Client: A proline in a loop of the DNA polymerase beta subunit sits among the aromatic side chains of my nanobody model. The target, possibly a single domain, is: MTKLSISNSDKKILEQILSKYPYRFYAYGSRTKGTARKYSDLDLCYQEEIPSYVLIEIKKDLEESNLPFIVELVNWKYMRPTFQKMIKKDLLPLS

The starting nanobody is: QVQLQESGGGLVQAGGSLRLSCAVSGSISSLYSVGWYRQAPGKQREFVASILSSGSTYYRDSVKGRFTISRDNAKNTVYLQMNSLKPEDTAVYYCNAYLLQPGVLEPGIHYWGQGTQVTVSS

Structure prediction before any mutation:
């Protein structure tokens, strides 16, 4: 069972930011696999078409937040197909 | 499939109040979220408030404490109570509904209303 490896207070901050935007985000990488270190990035991806100015706002909200790690946002569509295949079963929807 | 109709906009003096309504066709409880966005002339659309199917509510910082989002499931309607209005709240307010589709990496579906004008005079 996949679980997001972040504190409850950090999860609440993340949800507060992402819930302002009607888009679906997924976590992947070390924080979904139990291998995250204290300051590991949080890797998120999205598949929906998000307008550039909205994406800039989302990134700004994340950067200006009290989260203790960097949040990376990656468009699923532009990931390499071999990487997509590797992580697909471990994607954790945040909505 | 989902249609949204906003109402309740108008002209109001600064410090006044308005209540916006968003009537949702179909069952409001099947939507992930219903929310309000606004757009002033020459500016990009911005988030105002949302209510999730769980009942959790979220607000843009500049409206927190002044605006309250709520819903009435029996009437399939979401409300935005706007108090202590300021001229900078002047905008067209849009209702948005977001429907999640089952399945990993299935995009959600956005529904938008046509908007209702709110004008706050000083």
């Amino acid at each position: 069972m996949t679980k997001l490896s972040i504190s409850n207070s950090d999860k609440k901050i993340l949800e507060q930011i992402l819930s302002k935007y009607p888009y679906r985000f997924y976590a992947y990488g070390s924080r979904t696999k139990g291998t995250a270190r204290k300051y590991s990035d949080l890797d998120l991806c999205y598949q929906e078409e998000i307008p550039s100015y909205v994406l800039i706002e989302i990134k700004k909200d994340l950067e200006e937040s009290n989260l203790p790690f960097i949040v990376e946002l990656v468009n699923w569509k532009y990931m390499r197909p071999t990487f997509q295949k590797m992580i697909k079963k471990d994607l954790l929807p945040l909505s | 499939q989902v249609q949204l109709q906003e109402s309740g906009g108008g002209l109001v003096q600064a410090g006044g109040s308005l209540r916006l309504s968003c009537a949702v066709s179909g069952s409001i409880s099947s939507l992930y979220s219903v929310g309000w966005y606004r757009q002033a002339p020459g500016k990009q659309r911005e988030f105002v408030a949302s209510i999730l199917s769980s009942g959790s509510t979220y607000y843009r910082d500049s409206v927190k404490g002044r605006f309250t989002i709520s819903r009435d499931n029996a009437k399939n309607t979401v409300y935005l109570q706007m108090n202590s209005l300021k001229p900078e709240d002047t905008a067209v307010y849009y209702c948005n509904a977001y429907l999640l589709q089952p399945g990993v990496l299935e995009p959600g579906i956005h529904y938008w209303g046509q908007g209702t004008q709110v004008t706050v005079s000083s």

Consultant: That is target Pro22, numbering each chain sequentially rather than by an antibody scheme. Binder Tyr37, Tyr98 and His110 lie against it. All structures here are computed, and each effect on binding is a judgment from a predicted interface, not a measurement.

Client: What does Y98R, in CDR3, do?

Consultant: It is computed to be strongly unfavorable. Binder Tyr98 rests against target Pro22, Tyr23 and Glu48, and hydrogen-bonds to Glu48 and the Arg24 backbone. Arginine could in principle pair with the glutamate, but this mutant cannot be placed reliably.

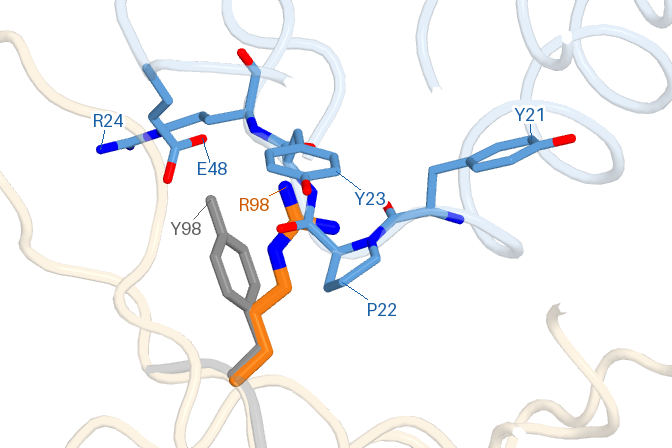
Y98R is overlaid on the earlier pose, old side chain gray and new orange, with target Tyr21, Pro22, Tyr23, Arg24 and Glu48 in blue. These views use one predicted model apiece and draw its polar contacts as dashes; the text counts only contacts that most of the models share.

Client: And L52Q+Y98I?

Consultant: The pair comes out far behind in the prediction. Binder Leu52, in CDR2, only grazes target Ser19, while isoleucine removes the ring and hydroxyl of Tyr98. I suspect the second replacement, but there is no dependable pose to inspect.

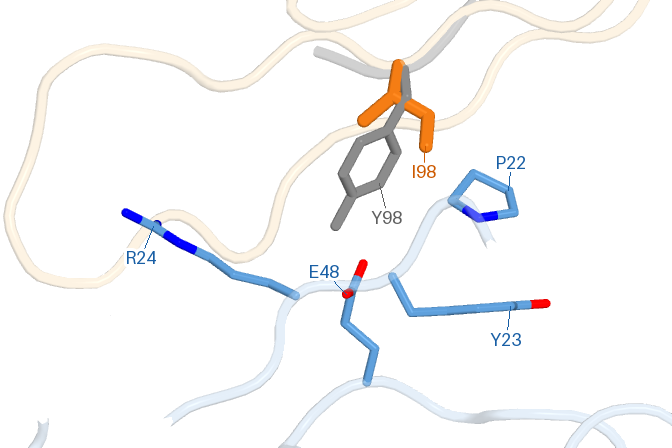
Y98I is overlaid on the earlier pose beside target Pro22, Tyr23, Arg24 and Glu48.

Client: What about P107Y?

Consultant: It is predicted to destabilize the complex severely. Binder Pro107 lies against target Glu48, and with tyrosine the docking becomes uncertain. CDR3 may need proline's rigidity or compactness here.

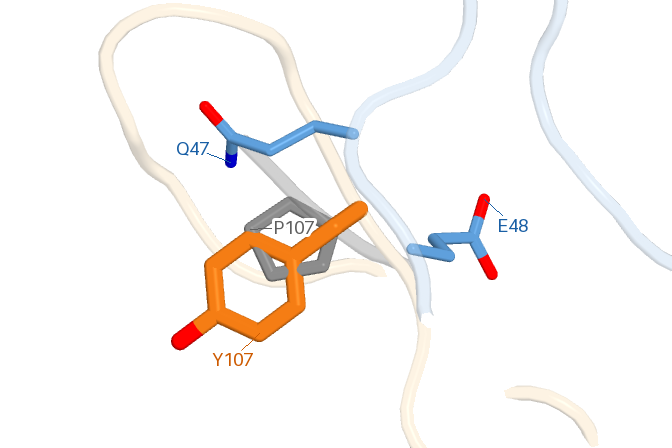
P107Y is shown with target Gln47 and Glu48.

Client: How does S50N+L100Q fare?

Consultant: It comes out ahead in the prediction and becomes the baseline. In CDR2, Ser50 hardly reaches target Ser19, whereas Asn50 hydrogen-bonds to its backbone. In CDR3, Gln100 keeps leucine's contact with target Arg24 and adds a hydrogen bond to Ser95. These bonds seem to outweigh contacts lost by binder Gly103, Val104 and Pro107, though neither replacement can be credited alone.

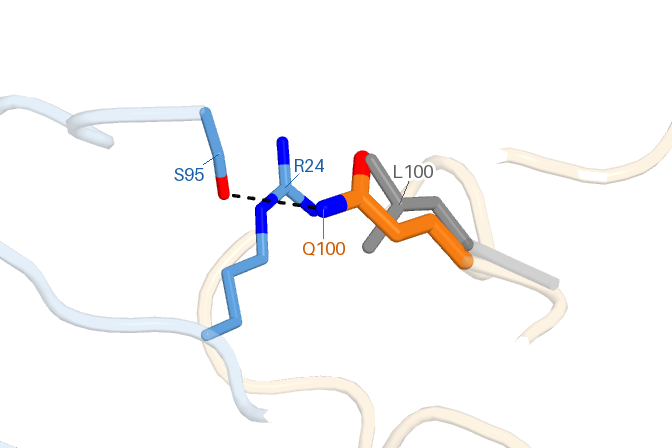
L100Q is shown with target Arg24 and Ser95.

Client: Suppose we add L52T+G108D.

Consultant: That is computed to be highly unfavorable. Binder Leu52 skims target Ser19, and the Gly108 backbone hydrogen-bonds to target Glu48. Aspartate might repel that glutamate or strain CDR3, but two replacements and an unreliable pose leave the cause open.

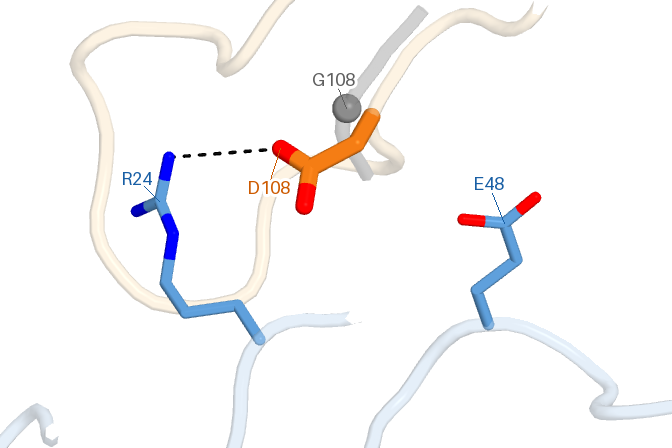
G108D appears beside target Arg24 and Glu48.

Client: What happens with Y58N in CDR2?

Consultant: It is predicted to stabilize the complex and is carried forward. Tyrosine leans on Gln16 and Ser19 in a target helix; asparagine hydrogen-bonds to Ser19 and touches Lys20. A small amide apparently suits this polar surface. Binder Leu52 also settles against target Ser19, and binder Val104 regains target Leu91.

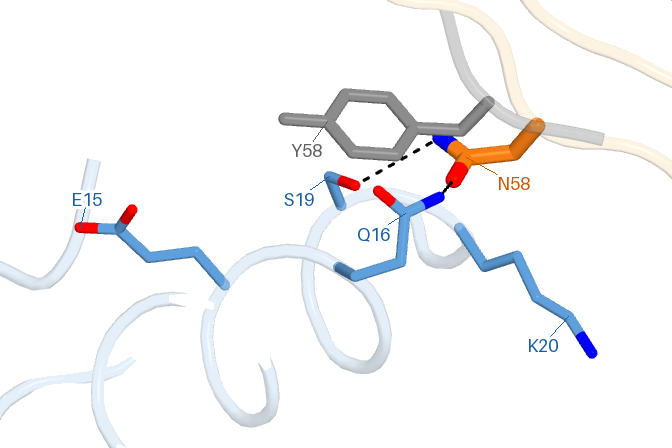
Y58N appears with target Glu15, Gln16, Ser19 and Lys20.

Client: And L105W in CDR3?

Consultant: This mutant comes out behind in the prediction. Binder Leu105 nestles against target Tyr26, Trp76 and Leu91, with a backbone hydrogen bond to Tyr26. Tryptophan also reaches Gln47 and Lys88, but its backbone bond moves to Gln47, and binder Val104 leaves Leu91. The bulky ring may shift the loop into a poorer fit.

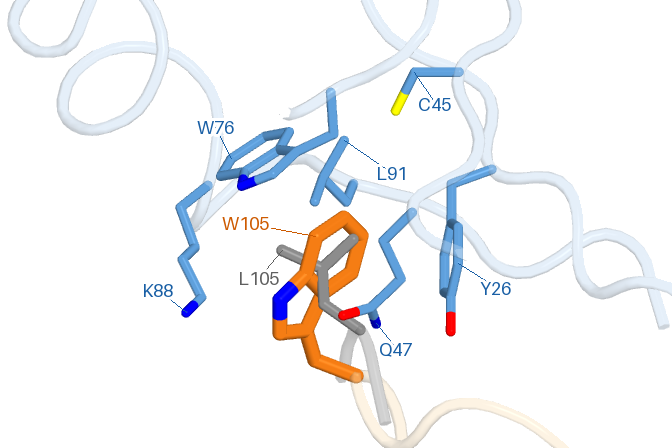
L105W is drawn among target Tyr26, Gln47, Trp76, Lys88 and Leu91.

Client: What does H110N do?

Consultant: It is computed to be favorable and joins the baseline. Asparagine keeps this CDR3 position against target Pro22 and preserves the hydrogen bond to its backbone, while giving up histidine's contact with Tyr23. Framework Tyr37 gains a hydrogen bond to the target Lys20 backbone, perhaps because the smaller residue lets the binder settle differently.

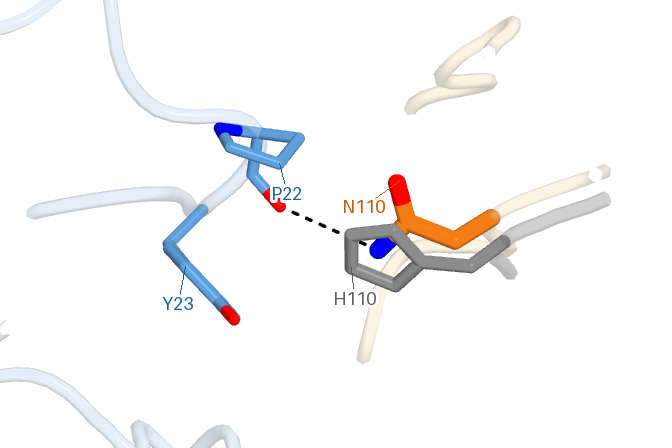
H110N is shown beside target Pro22 and Tyr23.

Client: How about Y98V on that baseline?

Consultant: It falls far behind in the prediction, with no trustworthy placement. Valine is probably too short to span target Pro22, Tyr23 and Glu48 as tyrosine does, and its side chain cannot hydrogen-bond.

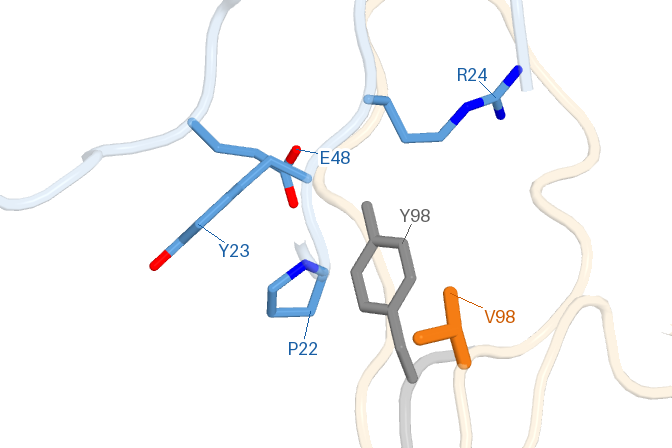
Y98V is drawn with target Pro22, Tyr23, Arg24 and Glu48.

Client: And Y98A+Q100R?

Consultant: Together they are predicted to destabilize the complex greatly. Binder Ala98 holds none of tyrosine's contacts steadily. Arg100 merely brushes target Arg24 and Ser95, losing glutamine's hydrogen bond, and may be repelled by Arg24. Either replacement could contribute.

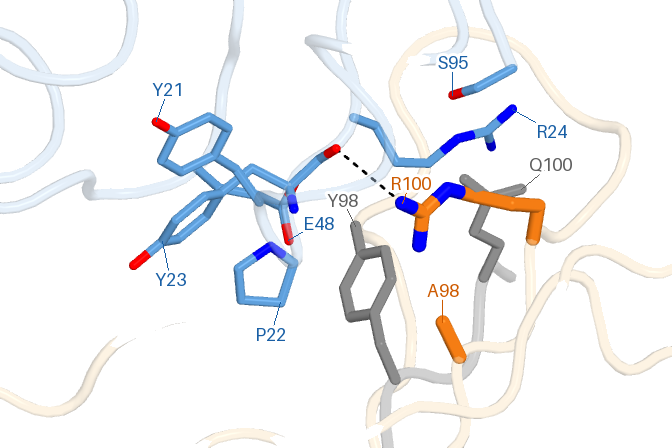
Y98A+Q100R is shown with target Pro22, Tyr23, Arg24, Glu48 and Ser95.

Client: What of Y98L?

Consultant: It is computed to be very unfavorable. Unlike tyrosine, leucine finds no lasting contact, and binder Asn110 also stops packing against target Pro22. Hydrophobicity alone seems insufficient here.

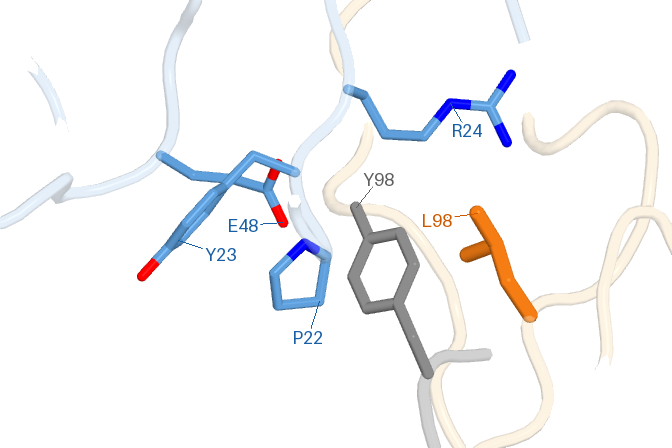
Y98L appears beside target Pro22, Tyr23, Arg24 and Glu48.

Client: How does Y32N+L105M do?

Consultant: The prediction puts it far behind the baseline. In CDR1, Tyr32 rests on target Ser95, while Asn32 has no stable partner. Binder Met105 retains leucine's contacts and adds target Gln47. That points toward the lost tyrosine, although methionine's flexibility could also cost something.

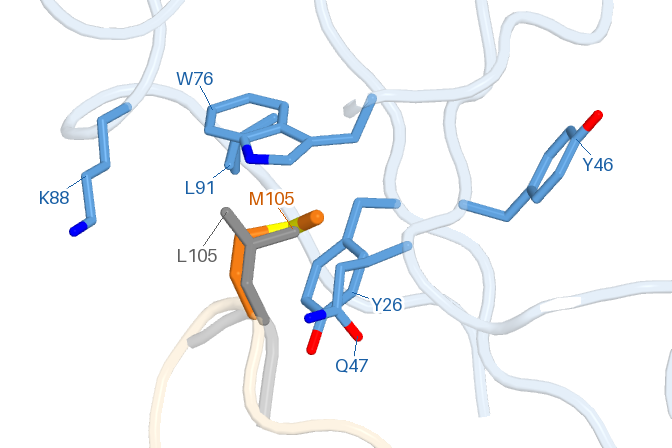
L105M is drawn among target Tyr26, Gln47, Trp76, Lys88 and Leu91.

Client: And L52R+N96Q?

Consultant: This pair is predicted to be strongly destabilizing. The local contacts hardly explain it: binder position 52 still meets target Ser19, and position 96, in CDR3, still just grazes target Pro22. Binder Asn110 loses its hydrogen bond to the Pro22 backbone, so the effect may be indirect.

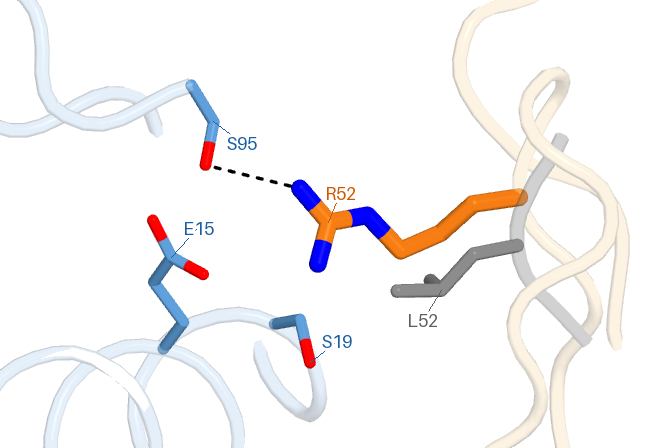
L52R is shown with target Glu15, Ser19 and Ser95.

Client: What about V104M?

Consultant: It comes out about level in the prediction, so valine stays. Binder Val104 touches target Leu91; methionine reaches Tyr26 and Pro93 as well, without evident benefit.

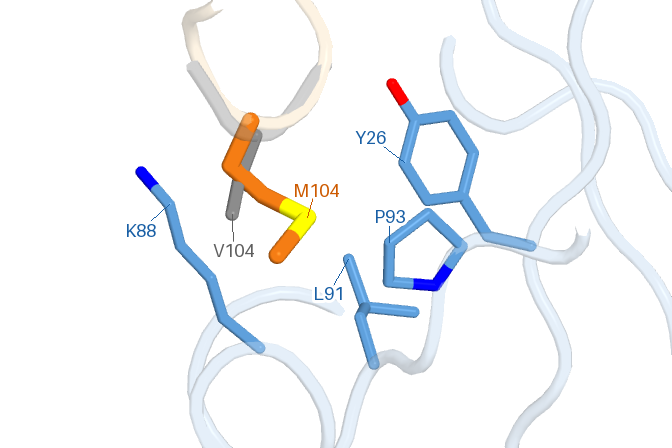
V104M appears with target Tyr26, Lys88, Leu91 and Pro93.

Client: What does Y98N give?

Consultant: A mutant computed to be heavily unfavorable. Asparagine can hydrogen-bond, but presumably cannot reach tyrosine's partners, and it makes no persistent contact. Binder Gln100 also loses its packing against target Arg24 and its bond to Ser95.

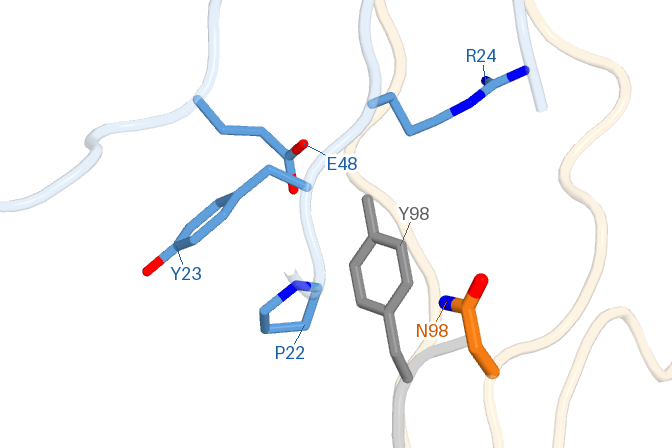
Y98N is drawn beside target Pro22, Tyr23, Arg24 and Glu48.

Client: And Y98W?

Consultant: It comes out far behind in the prediction, with its position on the target unresolved. Tryptophan is aromatic, but larger and without a hydroxyl, so it probably cannot reproduce tyrosine's fit between target Pro22, Arg24 and Glu48.

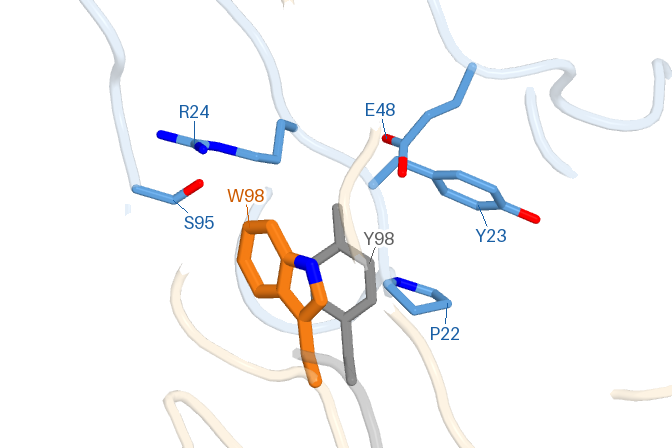
Y98W is shown with target Pro22, Tyr23, Arg24, Glu48 and Ser95.

Client: Which design is best overall?

Consultant: S50N+Y58N+L100Q+H110N, which comes out far ahead of the start in the prediction and has a confidently modelled interface. Its sequence is: QVQLQESGGGLVQAGGSLRLSCAVSGSISSLYSVGWYRQAPGKQREFVANILSSGSTNYRDSVKGRFTISRDNAKNTVYLQMNSLKPEDTAVYYCNAYLQQPGVLEPGINYWGQGTQVTVSS

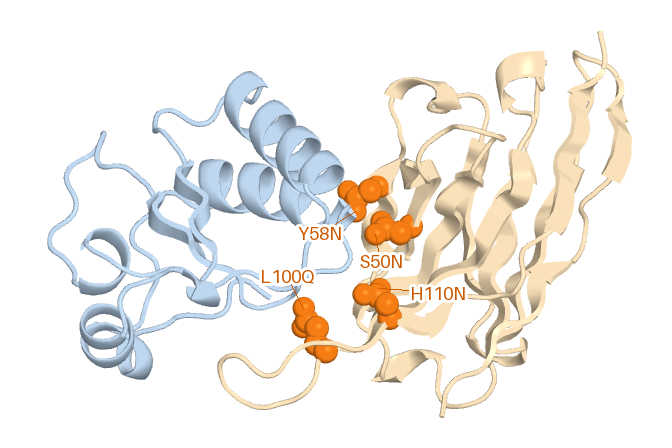
The final complex has the target pale blue and the binder pale orange, with side chains that differ from the start as orange spheres.

Client: So what does this target want from a binder?

Consultant: The predictions most clearly favor tyrosine at binder position 98, packed against target Pro22 and Tyr23 and bonded to Glu48 and the Arg24 backbone. They also favor Pro107, and Leu105 over tryptophan against target Tyr26, Trp76 and Leu91. Binder position 104 accepts valine or methionine.

Around that core they favor neutral amides that hydrogen-bond: Asn58 to target Ser19, Asn110 to the target Pro22 backbone and, judged only as a pair, Asn50 and Gln100 to target Ser19 and Ser95.

They argue against replacing Tyr98 or adding bulk merely to gain contacts. More tentatively, since the evidence comes from paired replacements, they favor keeping binder Tyr32 and Gly108, and avoiding like charges beside target Arg24 and Glu48.